Designing a minibinder against (3R)-hydroxymyristoyl-[acyl carrier protein] dehydratase from Vibrionales

Target sequence: MSTKRKPTVLASQVDGHSATLQLRVDHDLLDFSGHFTHFPLLPGVTQIDWAMFYGQTLLQCPAAFKGMEVIKFQEPILPDAQVTLSLVWDESKAKLQFSYTSSRDGERVSHSSGKMKLGASSD

Starting binder sequence: QDYFDRYGGKQIAENKYIEILRLGDFVLVIFYEEKEKNGKKILPIDVKLFDKDGVVTFSAEATIKLNQ

All structures and binding outcomes described here were computed, and none was measured.

1. The variant D2N/F4R was predicted to bind about as well as the starting design. Neither binder position, one in a loop and one in the first strand, touched the target steadily before or after mutation. The starting design was kept.

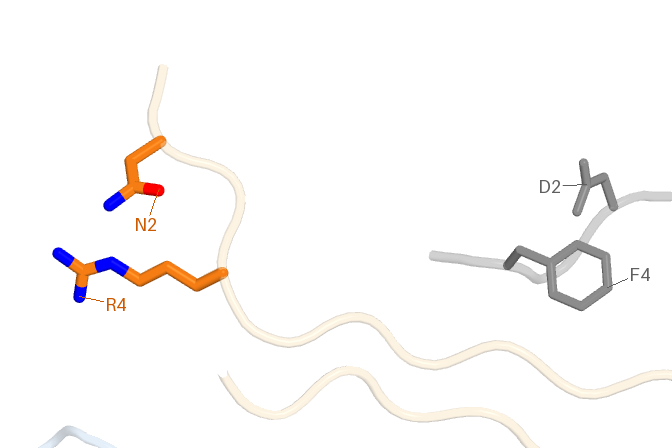
F4R and D2N, with the old binder laid onto the new pose, old side chains gray, new ones orange and no target residue (otherwise blue) close enough to be drawn. Throughout, dashed lines are the polar contacts of just the one model drawn; the text counts only contacts that most of the models share.

2. V27T/K35E left predicted binding essentially unchanged and was set aside. Both positions lay in the binder's fourth strand without steady target contact, which probably explains why added polarity and a reversed charge were tolerated.

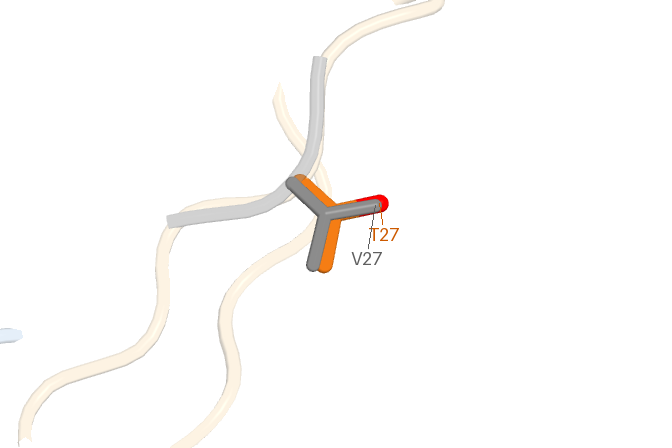
V27T, with no target residue near enough to be drawn.

3. A62V/I64F/L66E was strongly disfavored by the calculation. In the binder's sixth strand, Val62 met target Phe73 more fully than alanine had, and Phe64 added target Gln74 to its neighbors. Binder Glu66, like the leucine before it, lay against target Phe39. Crowding, or a charge beside an aromatic ring, may have outweighed the extra contact.

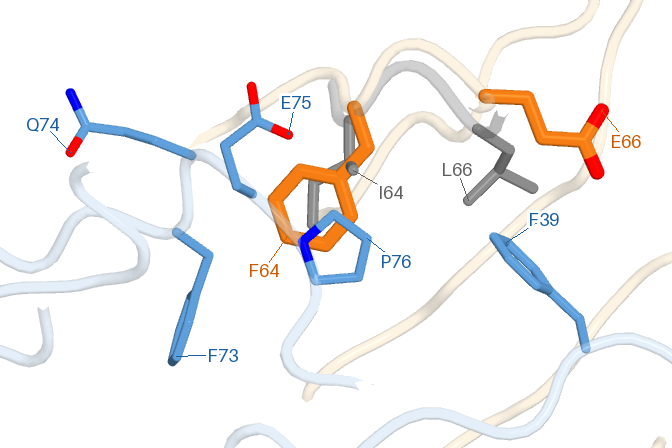
I64F and L66E with target Phe39, Phe73, Gln74, Glu75 and Pro76.

4. With A62G/I64L/K65N, predicted binding hardly moved. Binder positions 62 and 65 lost their marginal contacts, while Leu64 traded target Phe73 for Gln74 and kept Glu75 and Pro76. This stretch seemed to tolerate modest rearrangement, and the starting design remained in place.

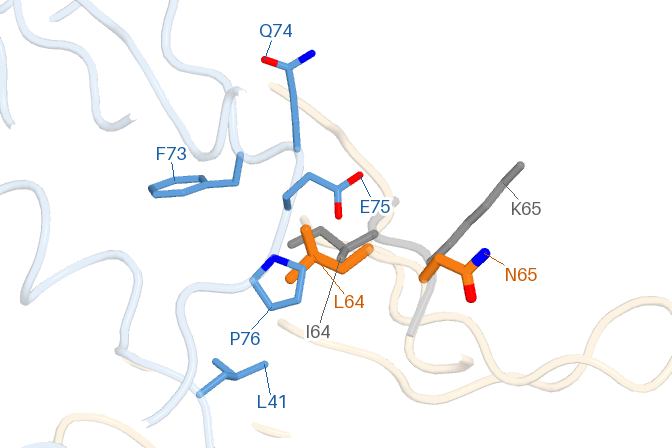
I64L and K65N with target Leu41 and Phe73 through Pro76.

5. E19Q/F26T was predicted to bind much more weakly. Binder Glu19, in the third strand, had hydrogen-bonded to target His35 and the backbone of Gly44 and Val45; glutamine kept the His35 bond but lost those to the backbone. Binder Phe26 had covered target Phe65 and Lys66, whereas the small threonine only grazed Phe65. The pose shifted, and either mutation could have been responsible.

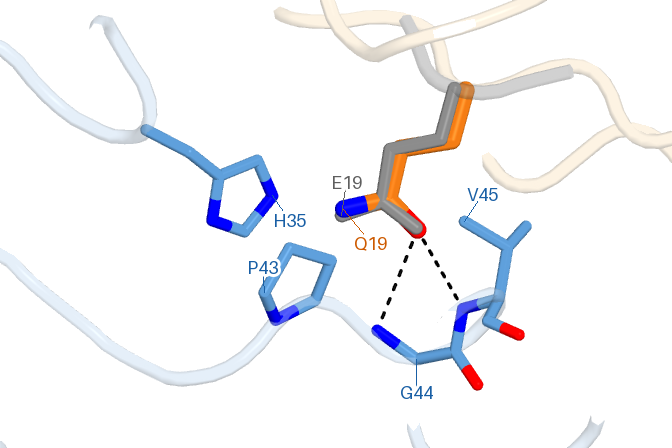
E19Q with target His35, Pro43, Gly44 and Val45.

6. The calculation disfavored F58Q/L66F. Binder Phe58, in the sixth strand, had rested on target Met68, Glu69 and Ile71, and glutamine no longer reached Ile71. Binder Phe66 retained the contact with target Phe39, while binder Leu28 lost target Met68. A polar amide plausibly suited this largely nonpolar patch poorly, although the two mutations were not separated.

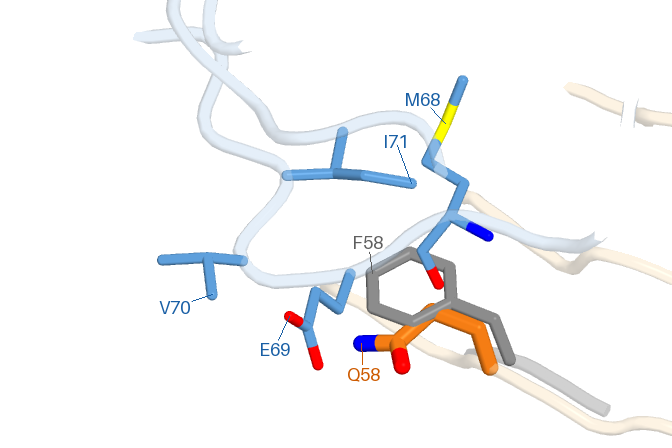
F58Q beside target Met68 through Ile71.

7. E34M/L49F was predicted to bind worse. Binder Met34 settled against target Phe39, which glutamate had only brushed. In the fifth strand, binder Phe49 kept target Phe65 and Met68 but lost Gly67, and binder Arg6 came near the like-charged target Lys6. The rigid ring may have fitted less well than leucine, but the contacts gave no clear cause.

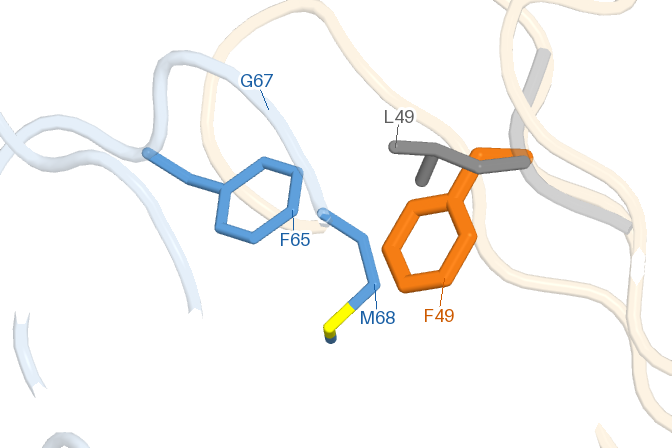
L49F with target Phe65, Gly67 and Met68.

8. Predicted binding was far worse for E19L/L23Y, and the model could not place the binder reliably. Leucine could not form the hydrogen bonds of binder Glu19, and tyrosine put a larger, more polar group where binder Leu23 had met target Phe65. Either change might have disrupted the fit.

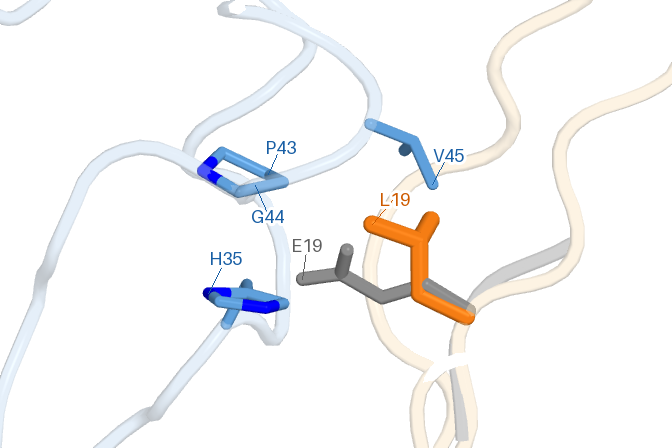
E19L laid onto the earlier design's pose, with target His35, Pro43, Gly44 and Val45.

9. The calculation was indifferent to Y7F/I64V. Binder Tyr7 had only skimmed target Arg5 and Asp31, so little was lost with its hydroxyl. Binder Val64 lay along target Gln74, Glu75 and Pro76, much as leucine had. The starting design was still the best design so far.

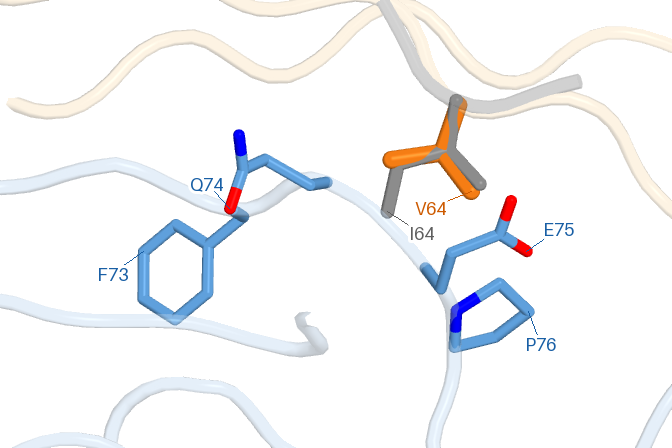
I64V with target Phe73 through Pro76.

10. F4R/G9T/E19S was predicted to bind more tightly and became the best design so far. Binder Arg4 now reached target Met52, and Thr9, in a binder loop, leaned on target His35. Binder Ser19 kept only the contact with target Val45, while binder Tyr32 gained a hydrogen bond to target His35. The glutamate's bonds were therefore dispensable in this setting, perhaps because a small residue left room for its neighbors. F4R had made no difference in variant 1, and no single mutation could be credited.

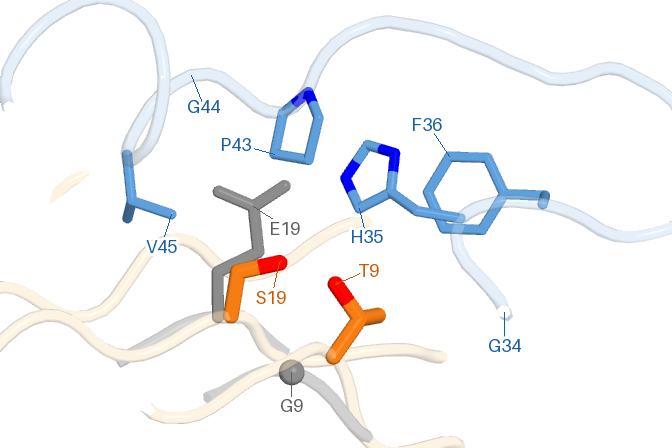
E19S and G9T with target Gly34, His35, Phe36, Pro43, Gly44 and Val45.

11. R6P/F26Y was predicted to bind about as well as variant 10, which was retained. Binder Arg6, in the first strand, had formed salt bridges with target Asp31 and Asp49 and a hydrogen bond with Thr46, but had also sat near the like-charged target Arg5. Proline merely touched Arg5. Binder Tyr26 preserved the ring's contacts and added a hydrogen bond to the backbone of target Lys66, so gains and losses may have canceled.

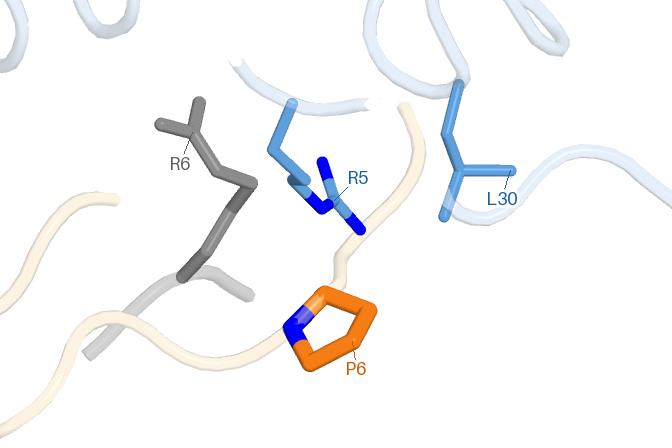
R6P, with the old binder laid onto the new pose, near target Arg5 and Leu30.

12. F58L/N67Y made no appreciable difference to predicted binding and was not kept. Binder Leu58 lost target Glu69 but, unlike glutamine, held both Met68 and Ile71, suggesting that nonpolar reach mattered more than aromaticity. Binder Tyr67 scarcely met target Phe39.

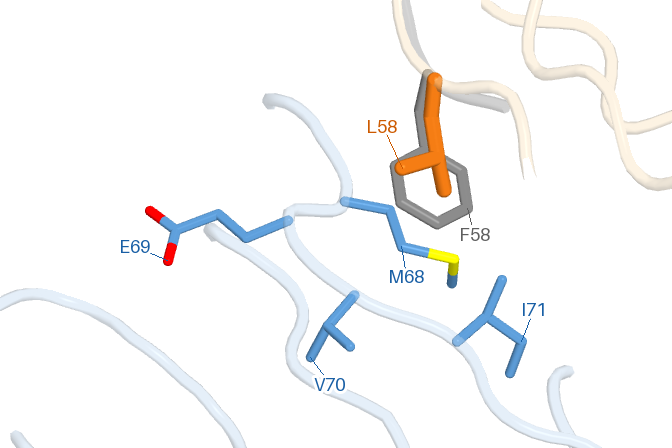
F58L beside target Met68 through Ile71.

13. The calculation heavily disfavored L23D/L28K/L49I and gave no dependable pose. The three binder leucines had formed a nonpolar face against target Val45, Ile48, Phe65 and Met68. Burying a charge costs it its water, making binder Asp23 and Lys28 likelier causes than the conservative isoleucine.

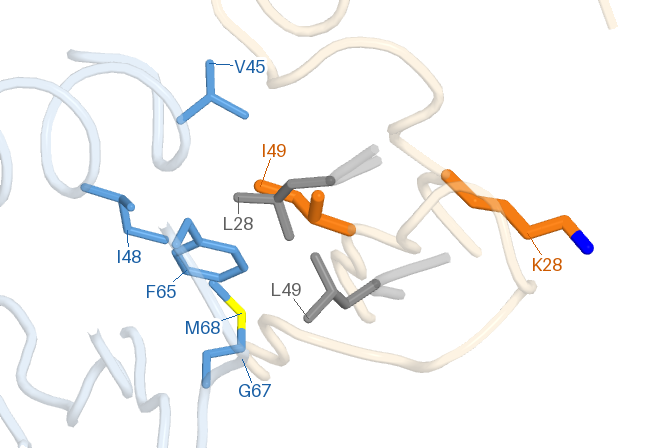
L49I and L28K laid onto the earlier design's pose, with target Val45, Ile48, Phe65, Gly67 and Met68.

14. R6P/I20K was predicted to bind far more weakly, again without a settled pose. Proline removed the salt bridges of binder Arg6, and lysine replaced binder Ile20, a third-strand residue that had only grazed target Val45. Since R6P had been tolerated alongside F26Y, the cause may have been Lys20, perhaps through the binder's own fold, or the absence of a compensating Tyr26.

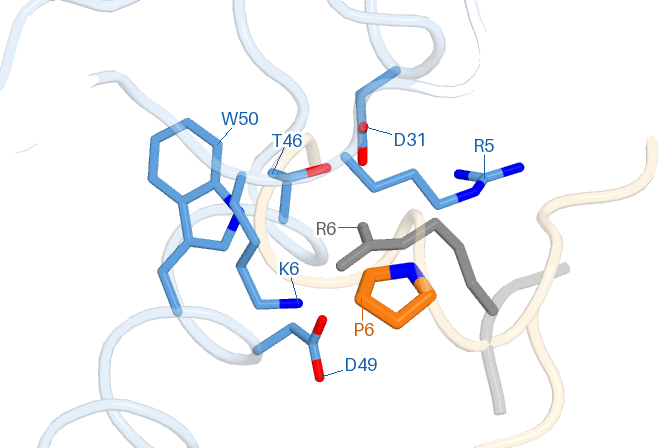
R6P laid onto the earlier design's pose, with target Arg5, Lys6, Asp31, Thr46, Asp49 and Trp50.

15. D5E/I64V was favored by the calculation and replaced variant 10 as the best design so far. Binder position 5 stayed clear of the target, and position 64 touched target Pro76 both before and after. Elsewhere, binder Arg6 gained target Val45 and a hydrogen bond to the backbone of target Arg5, and binder Leu21 reached target Ile48. I64V had been neutral in variant 9, and the mutated residues' own contacts did not explain the gain.

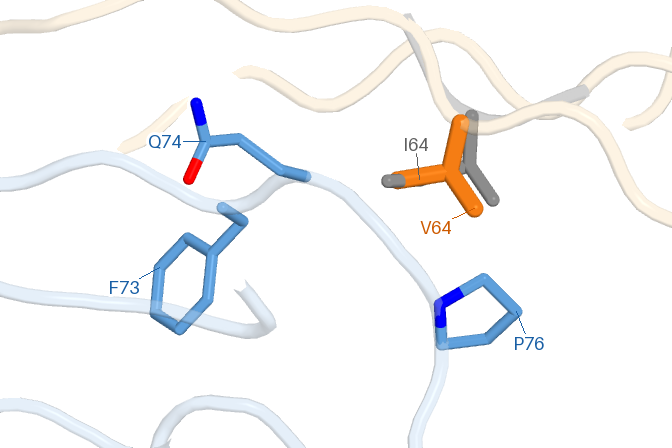
I64V with target Phe73, Gln74 and Pro76.

16. P44D/L49I was predicted to bind better and was carried forward. In the binder's fifth strand, position 44 remained out of contact, while Ile49 kept target Phe65 and Met68 and gave up Gly67. Binder Leu23 gained target Met52, binder Ile45 gained Phe73, and binder Leu28 moved from Val45 and Met68 to Ile48. The mutations may have resettled the sheet, as both residue types affect strand shape. The result also pointed away from L49I as the cause in variant 13.

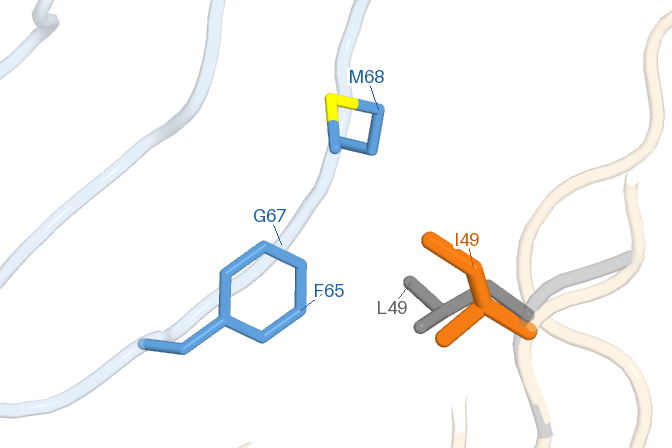
L49I with target Phe65, Gly67 and Met68.

17. T9L/V47I/F58I was predicted to bind much worse than variant 16. Binder Leu9 exchanged target Gly34 for Phe36, binder Ile47 added target Ile71, and binder Ile58 lost Ile71. The pose shifted, and binder Arg4 lost its contact with target Met52 and a salt bridge to Asp49. Like glutamine, isoleucine at 58 fell short of target Ile71, a possible contributor that was not isolated.

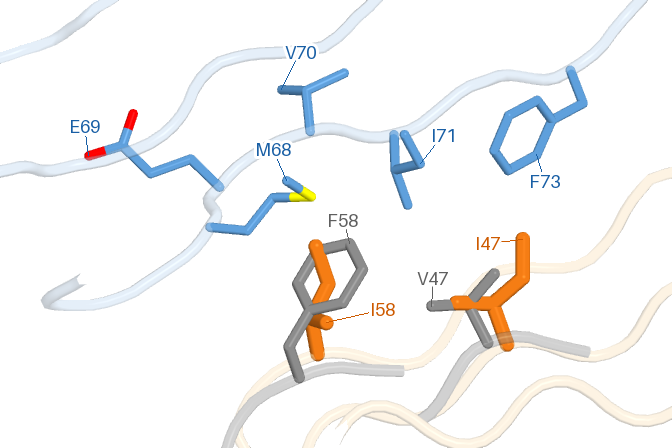
F58I and V47I with target Met68 through Ile71 and Phe73.

Variant 16 was the best design overall, carrying F4R/D5E/G9T/E19S/P44D/L49I/I64V. It was predicted to bind far better than the starting design, with a confidently modelled interface.

Final binder sequence: QDYRERYGTKQIAENKYISILRLGDFVLVIFYEEKEKNGKKILDIDVKIFDKDGVVTFSAEATVKLNQ

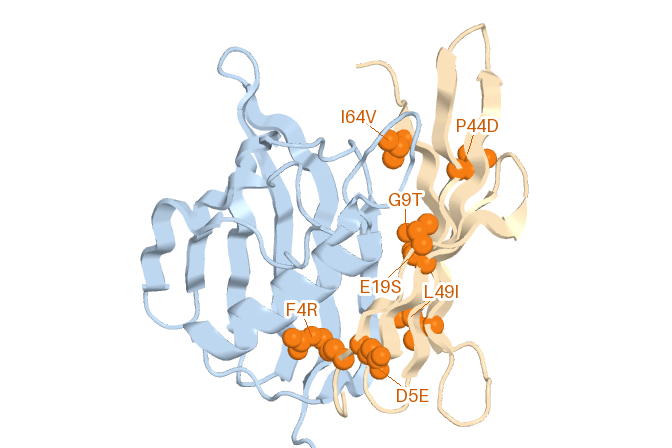
The final complex, with the target pale blue, the binder pale orange and side chains that differ from the start as orange spheres.

The predictions favored a broad nonpolar face on the binder's sheet. Binder Leu21, Leu23, Leu28 and Ile49 covered target Val45, Ile48, Met52, Phe65 and Met68, while binder Ile30, Ile45 and Val47 gathered around target Phe73. Binder position 26 suited an aromatic ring against target Phe65 and Lys66, position 58 a phenylalanine or leucine reaching target Met68 and Ile71, and position 64 a modest aliphatic side chain near target Pro76.

Around this face, the best design placed binder Thr9, Tyr17 and Tyr32 on the target's Gly34 to Phe36 loop, with a small serine at binder position 19. Binder Arg4 and Arg6 paired with target Asp49, and Arg6 also with Asp31, although Arg6 was replaceable in one setting.

The predictions argued against charges at binder positions 20, 23, 28 and 66, larger rings at 23, 49, 64 and 66, threonine at 26, glutamine or leucine at 19, and glutamine or isoleucine at 58. Each was tested only together with other mutations, so these remain cautions about combinations.